Client: The target is an XRE family DNA-binding transcriptional regulator from Bacillaceae, possibly just one domain of it.

Target sequence: MIKMELTNRELTRVLIAEQGKNLKEFAQHINISQTYLTQILNGNRHPSPTVANKIAKGLNQQIKDIFTIENFTNDNRLNKLQQGGVRIAERSN

Starting nanobody, numbered sequentially: QVQLQESGGGLVQAGGSLRLSCAVSGIIVSDYFMYWYRQAPGKQRELVAIILKNGRTHYADSAKGRFTISRDNTKNTVYLQMDNLKPEDTAVYYCNAQKGRLSYWGQGTQVTVSS

Structure prediction before any mutation:
């Protein structure tokens, strides 16, 4: 199942505040539970593409600008095996 | 090629000021969320300031009232004005551009604040 990960949770909290909304109001605006939104903002849950799109549209952002696909390999060091040889600087996927 | 190049660091006495610059090529800074981060020896890298694509700014509590992030779109450059510097501001300062999975870092510039 494809899950989306916020690329910067603090940025996302700033963007919500720029809408003039607290977390409850924003969650209501995009029709998801406040608990679910809080879990996403804390990094405890990663939403589906559908929910990620609701969040991005509510922030007037493109989904690709604030989300990425959750790490399928969570840690790309196995692909490197020799951790000093190839660096995957600041990328997901 | 995307390059972020920080400059303007150095040694300054407490109470002094420095202006950091981040000259960017290969991307347009106004299309990205632009950040200043800093990292002191033995500490985790921490956020200092954000300038959003629409130009609005956000600051970490340690920077509020003393630091100002700004952007000059004609020079494709982001700045950090640091006033009333304190010894605890001593760190390597990094410029960062993010958009989704894309994240580009500069090499960092050293700021040392002596008491």
């Amino acid at each position: 199942m494809i899950k989306m990960e916020l690329t910067n949770r603090e940025l996302t909290r700033v963007l919500i505040a720029e809408q003039g909304k607290n977390l409850k109001e924003f969650a209501q605006h995009i029709n998801i539970s406040q608990t679910y939104l809080t879990q996403i903002l804390n990094g405890n849950r990663h939403p589906s593409p559908t929910v990620a799109n609701k969040i991005a549209k509510g922030l007037n952002q493109q989904i690709k600008d604030i989300f990425t696909i959750e790490n399928f390999t969570n840690d790309n060091r196995l692909n490197k095996l020799q951790q000093g040889g190839v660096r995957i600087a600041e990328r997901s996927n | 090629q995307v390059q972020l190049q920080e400059s303007g660091g150095g040694l300054v006495q407490a109470g002094g000021s420095l202006r950091l610059s981040c000259a960017v090529s290969g991307i347009i800074v106004s299309d990205y969320f632009m950040y200043w981060y800093r990292q002191a020896p033995g500490k985790q890298r921490e956020l200092v300031a954000i300038i959003l694509k629409n130009g609005r700014t956000h600051y970490a509590d340690s920077a509020k009232g003393r630091f100002t992030i700004s952007r000059d779109n004609t020079k494709n450059t982001v700045y950090l004005q640091m006033d009333n510097l304190k010894p605890e501001d001593t760190a390597v300062y990094y410029c960062n551009a993010q958009k989704g999975r894309l994240s580009y870092w500069g090499q960092g510039t050293q700021v040392t604040v002596s008491s």

Consultant: All the structures and outcomes here are computed predictions, and none is an experimental measurement.

Client: What does Arg101Ser do in the nanobody's CDR3?

Consultant: It is predicted to be tolerated, with no real gain, so the starting design remains the reference. Arg101 only grazes the target's Thr7, Lys64, Thr68 and Arg91. Serine still brushes Thr7 and Thr68 in a shifted pose, suggesting that the long side chain contributes little here.

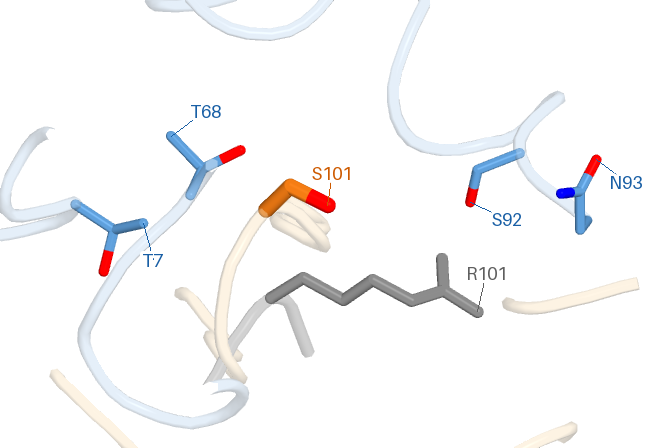
Arg101Ser near target Thr7 and Thr68, with the old side chain gray, the new one orange and target residues blue. Each close-up shows one of several predicted models, with close polar atoms joined by dashes; the discussion ignores those that don't recur across predictions.

Client: How about Tyr35Arg with Arg56Phe?

Consultant: This mutant is expected to be a much weaker binder. In the reference, Tyr35 of CDR1 packs against and hydrogen-bonds to target Asn8, while Arg56 of CDR2 forms a salt bridge with target Glu18. Phenylalanine cannot pair with that acid, but the mutant has no reliable placement and neither mutation can be singled out.

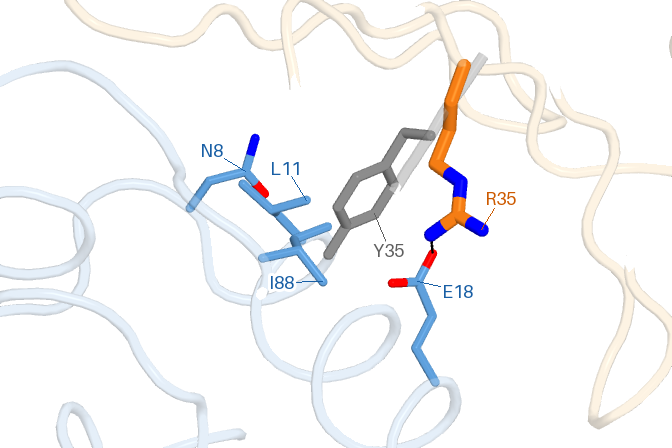
Tyr35Arg with target Asn8, Leu11, Glu18 and Ile88.

Client: And Leu52Val with Gly100Leu?

Consultant: The pair is predicted to destabilize the complex severely, leaving its arrangement uncertain. Leu52 in CDR2 rests on the target's helical Val14 and Leu15, which the shorter valine may struggle to reach. Gly100 in CDR3 makes a backbone-to-backbone hydrogen bond with target Asp65, and a side chain could hinder that close approach.

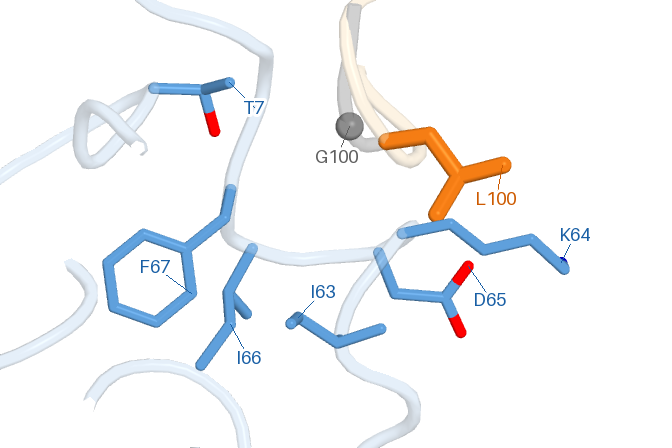
Gly100Leu overlaid on the reference pose, near target Thr7, Lys64, Asp65 and Ile66.

Client: What happens with Phe33Leu alone?

Consultant: The modelled interaction gets far weaker. Phe33 in CDR1 lies against a hydrophobic patch formed by the target's Leu11, Leu15 and Ile66. With leucine, no dependable pose emerges. It is also hydrophobic, so I infer that the patch needs the size and flat shape of the phenyl ring.

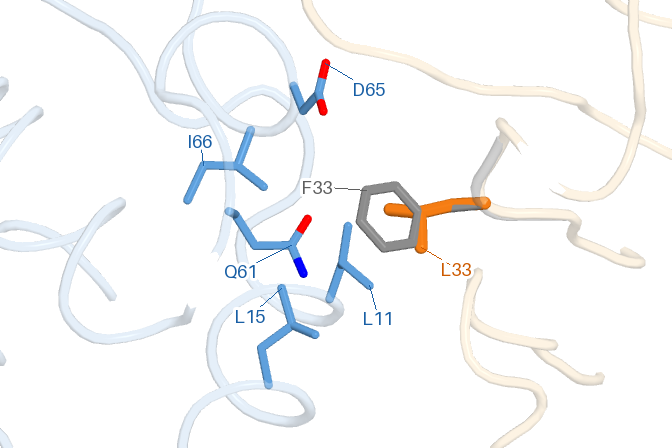
Phe33Leu overlaid on the reference pose, near target Leu11, Leu15 and Ile66.

Client: What if Leu52Val is paired with Arg101Tyr?

Consultant: That is predicted to be damaging, and the new contacts cannot be read with confidence. Both mutants carrying Val52 fall behind, which fits a loss of packing on target Val14 and Leu15. Still, valine is not tested alone, and a bulky ring at the lightly engaged position 101 could contribute.

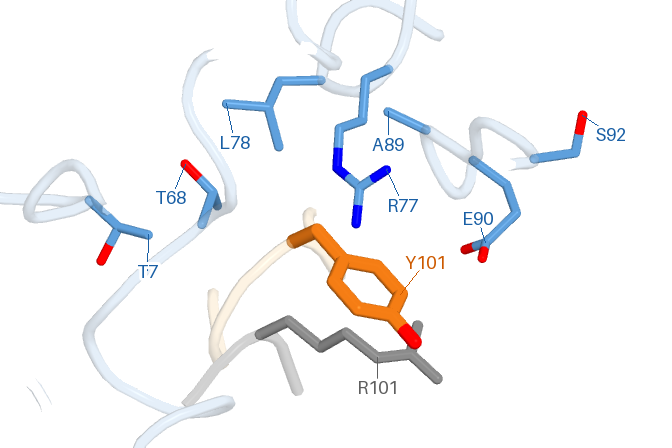
Arg101Tyr with target residues including Thr7, Thr68 and Glu90.

Client: How does Phe33Trp fare with Arg56Glu?

Consultant: It is expected to be a far weaker binder, and it finds no convincing position on the target. Tryptophan may be too large for the patch that Phe33 covers. Glutamate would replace the salt bridge to target Glu18 with two neighbouring negative charges. Either could account for the loss.

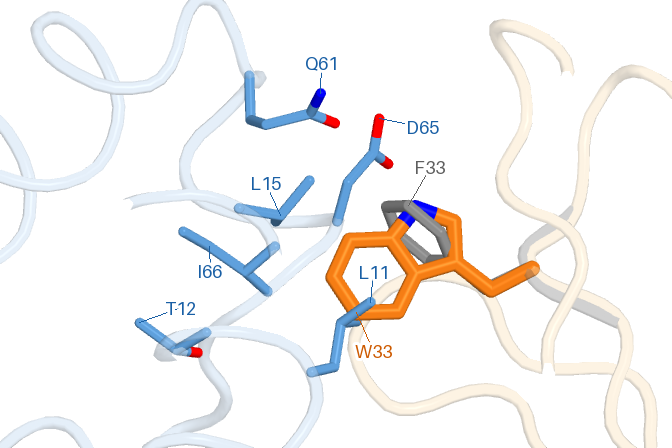
Phe33Trp overlaid on the reference pose, near target Leu11, Leu15 and Ile66.

Client: What about two asparagines, Tyr35Asn and Gly100Asn?

Consultant: Together they are predicted to be highly damaging. Tyr35's contact with target Asn8 and Gly100's backbone bond to target Asp65 are both at stake, and the binding geometry becomes uncertain. Asparagine is much shorter than tyrosine and less flexible in its backbone than glycine, but the two effects cannot be separated.

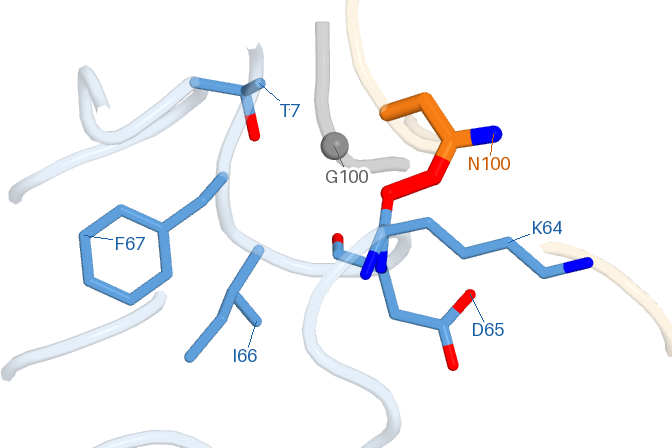
Gly100Asn with target Thr7, Lys64, Asp65 and Ile66.

Client: And Gly100Arg with Ser103Thr, both in CDR3?

Consultant: The modelled interaction gets weaker, with no trustworthy pose. Ser103 only skims target Glu90, and threonine is a modest change. I suspect the lost glycine, since its backbone sits against target Asp65 and every mutant replacing it does worse, though always alongside another mutation.

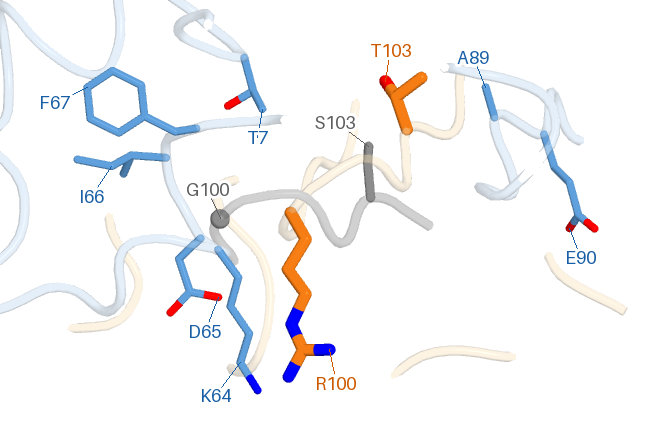
Gly100Arg and Ser103Thr with target residues including Asp65, Ile66 and Glu90.

Client: Suppose Phe33Trp comes with Arg56Asn.

Consultant: This combination is predicted to destabilize the complex greatly, and its placement is unresolved. Asparagine gives up the salt bridge to target Glu18 but introduces no charge repulsion. That points some suspicion at the tryptophan, which again has to fit over target Leu11, Leu15 and Ile66.

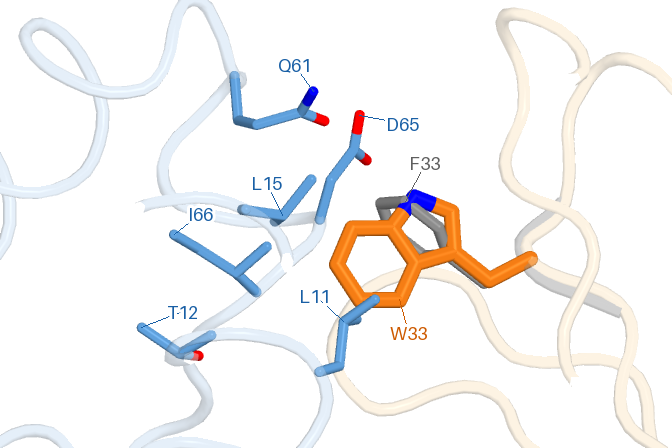
Phe33Trp overlaid on the reference pose, beside target Leu11, Leu15, Gln61 and Ile66.

Client: What does Lys99Arg do in CDR3?

Consultant: It is predicted to stabilize the complex, and this mutant becomes the reference. Both side chains pack against target Asp65, although the pose shifts. Arginine's broad, positively charged tip may suit that acid better, but the contacts alone do not explain the gain.

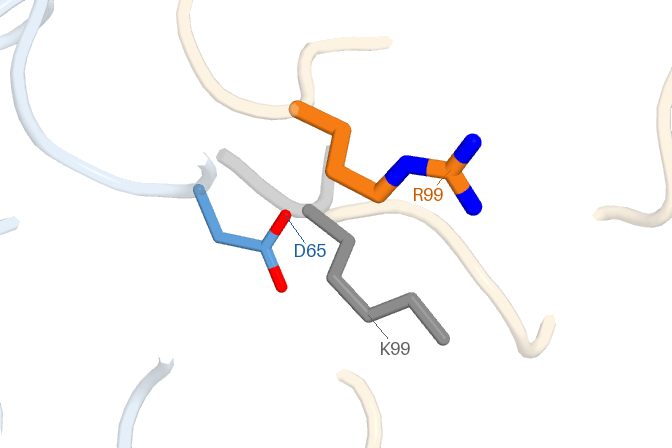
Lys99Arg beside target Asp65.

Client: On that background, what about Arg56Asn with Gln98His?

Consultant: The modelled interaction gets stronger, so both mutations join Arg99 in the reference. Asn56 still packs against target Glu18, with a hydrogen bond replacing the salt bridge. In CDR3, Gln98 hydrogen-bonds to target Asn8, whereas His98 bonds to and packs against the adjacent Thr7 as the pose moves. Neither mutation can take sole credit, but position 56 evidently can do without a positive charge.

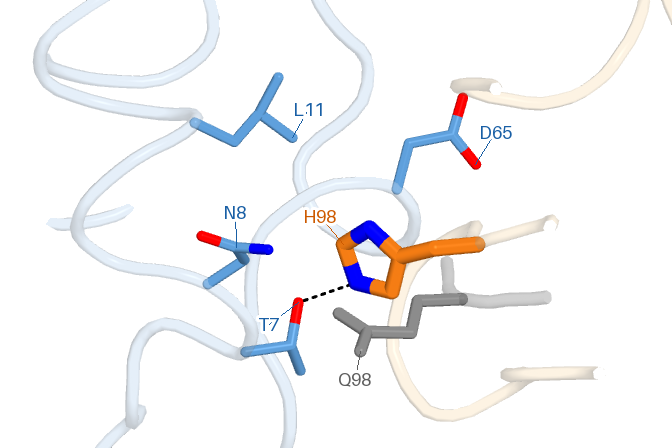
Gln98His with target Thr7, Asn8, Leu11 and Asp65.

Client: And His98Asn with Arg101Asp?

Consultant: This mutant is expected to be a much weaker binder, and its docking is unreliable. Asparagine may be too short to reproduce His98's contacts with target Thr7. Arg101 only brushes target Thr7 and Thr68, but aspartate reverses its charge in a loop that binds the acidic Asp65, so it too may be costly.

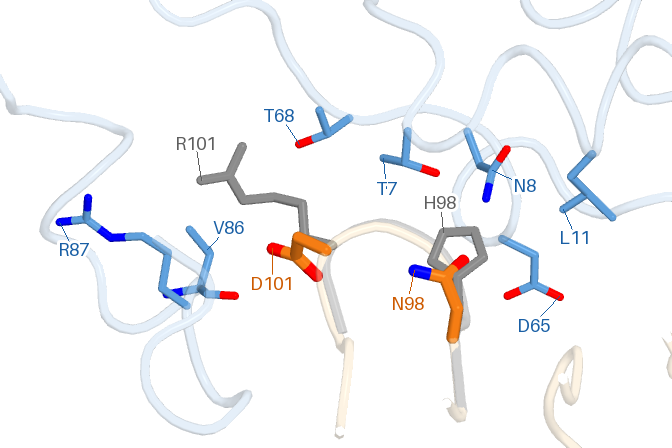
His98Asn and Arg101Asp overlaid on the reference pose, near target Thr7, Asn8, Asp65 and Thr68.

Client: What does Phe33Trp do by itself?

Consultant: It is predicted to be severely damaging. Phe33 now packs against target Leu11, Leu15, Gln61 and Ile66, while tryptophan yields no credible arrangement. With the smaller leucine also faring badly, the site appears to need a close match to phenylalanine. Tryptophan could therefore explain much of the loss in the earlier pairs containing it.

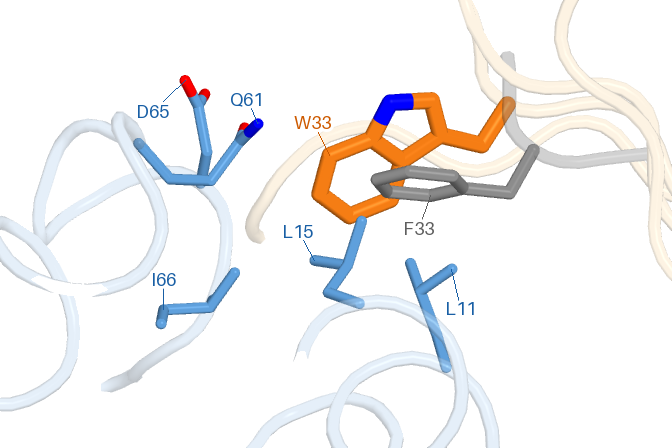
Phe33Trp with target Leu11, Leu15, Gln61 and Ile66.

Client: How about two leucines, Lys53Leu and His98Leu?

Consultant: The modelled interaction weakens sharply. Lys53 in CDR2 hydrogen-bonds to target Gln61 and forms a salt bridge with target Asp65, whereas leucine merely grazes Gln61. Leu98 packs against target Asn8 but loses the histidine's hydrogen bond to Thr7. The binder's Phe33 also comes off target Ile66. Nonpolar side chains seem a poor match for these polar partners, though each mutation's share is unknown.

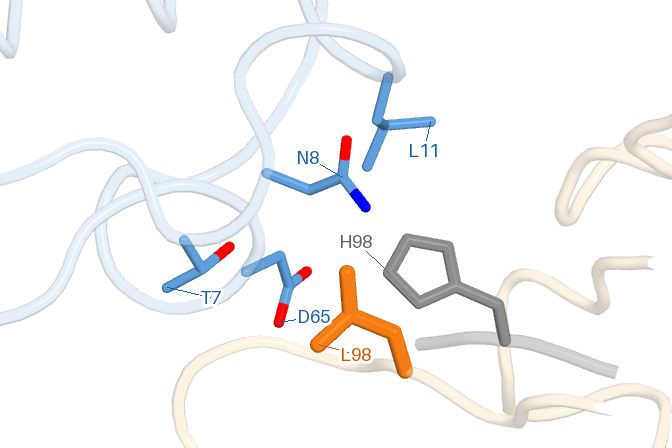
His98Leu with target Thr7, Asn8, Leu11 and Asp65.

Client: What comes of Tyr35Lys with Tyr104Met?

Consultant: They are predicted to destabilize the complex. Lys35 only just reaches target Asn8, without the tyrosine's hydrogen bond. Tyr104 in CDR3 has a glancing contact with target Ala89, and methionine keeps no consistent contact. The pose shifts and the binder's His98 gains packing on Asn8, apparently too little to compensate.

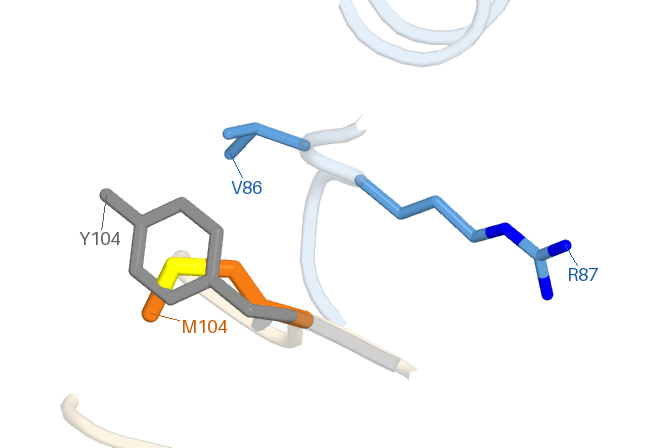
Tyr104Met near target Val86 and Arg87, with the old binder overlaid on the new pose.

Client: And Tyr35Leu with Ser103Asn?

Consultant: This pair is predicted to be advantageous and is carried into the reference. Leu35 also gives up the hydrogen bond to target Asn8, so that bond is dispensable here. Where Ser103 skims target Glu90, Asn103 hydrogen-bonds to target Gln82. In the shifted pose, the binder's Ile50 packs against target Leu11 and its His98 against Asn8, while its Phe33 leaves Ile66 and its Asn54 loses a hydrogen bond to Glu18. The gain could come from the new bond, the repacking or both.

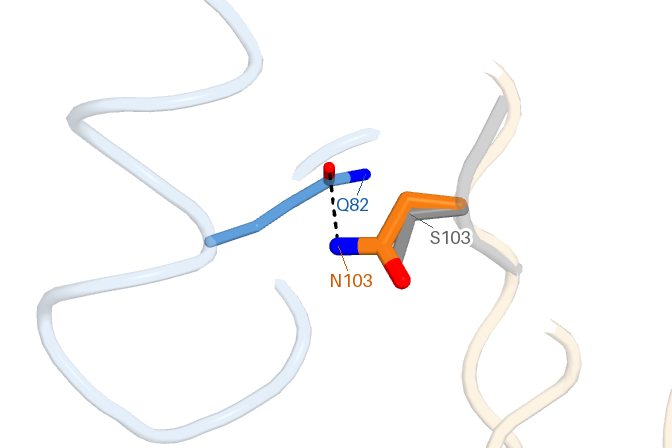
Ser103Asn beside target Gln82, with the old binder overlaid on the new pose.

Client: What does Leu35Lys do from there?

Consultant: The mutant is expected to be a far weaker binder. Both residues make only marginal contact with target Asn8, but the pose moves and the binder's framework Tyr37 loses its hydrogen bond to Asn8, even as Phe33 regains target Ile66. Position 35 seems to matter through how it seats its neighbours. A positive charge may be unwelcome there, which would fit the earlier lysine and arginine mutants.

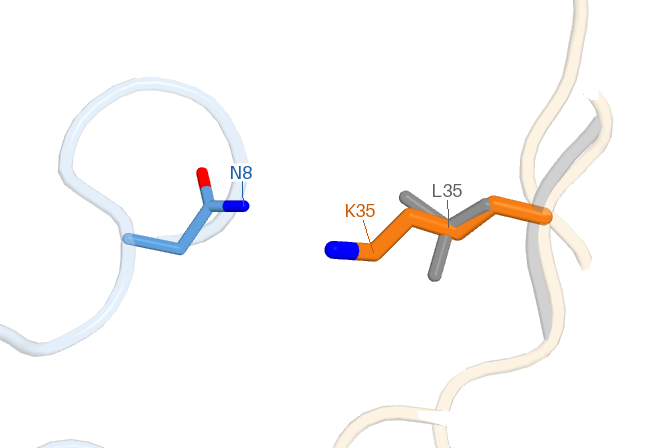
Leu35Lys beside target Asn8, with the old binder overlaid on the new pose.

Client: Which design comes out best overall?

Consultant: The one carrying Tyr35Leu, Arg56Asn, Gln98His, Lys99Arg and Ser103Asn. It is expected to be a much stronger binder than the starting nanobody, and its interface is predicted with confidence.

Final sequence: QVQLQESGGGLVQAGGSLRLSCAVSGIIVSDYFMLWYRQAPGKQRELVAIILKNGNTHYADSAKGRFTISRDNTKNTVYLQMDNLKPEDTAVYYCNAHRGRLNYWGQGTQVTVSS

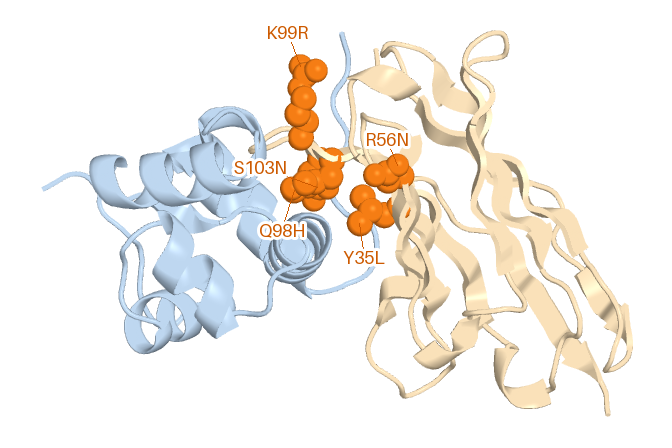
The final complex, with the target pale blue, the binder pale orange and the side chains that differ from the start as orange spheres.

Client: So what does this target want from a binder?

Consultant: The predictions favor a closely fitted hydrophobic centre over the target's Leu11, Val14 and Leu15. The binder covers it with Phe33, Ile50, Leu52 and His58, and phenylalanine at 33 is the clearest requirement.

Around that centre, they favor polar partners. The binder's Lys53 and Arg99 form salt bridges with target Asp65, although Arg99 also lies near the like-charged target Lys64, and Gly100 bonds to Asp65 through its backbone. Hydrogen bonds link the binder's His98 to target Thr7, Tyr37 to Asn8, Asn56 to Glu18 and Asn103 to Gln82. Uncharged leucine suits position 35, at least alongside Asn103.

They disfavor leucine or tryptophan at 33 and lysine at 35. On weaker evidence from paired mutations, they also argue against replacing Gly100, shortening Leu52, putting leucine at 53 or 98, and placing acids at 56 or 101.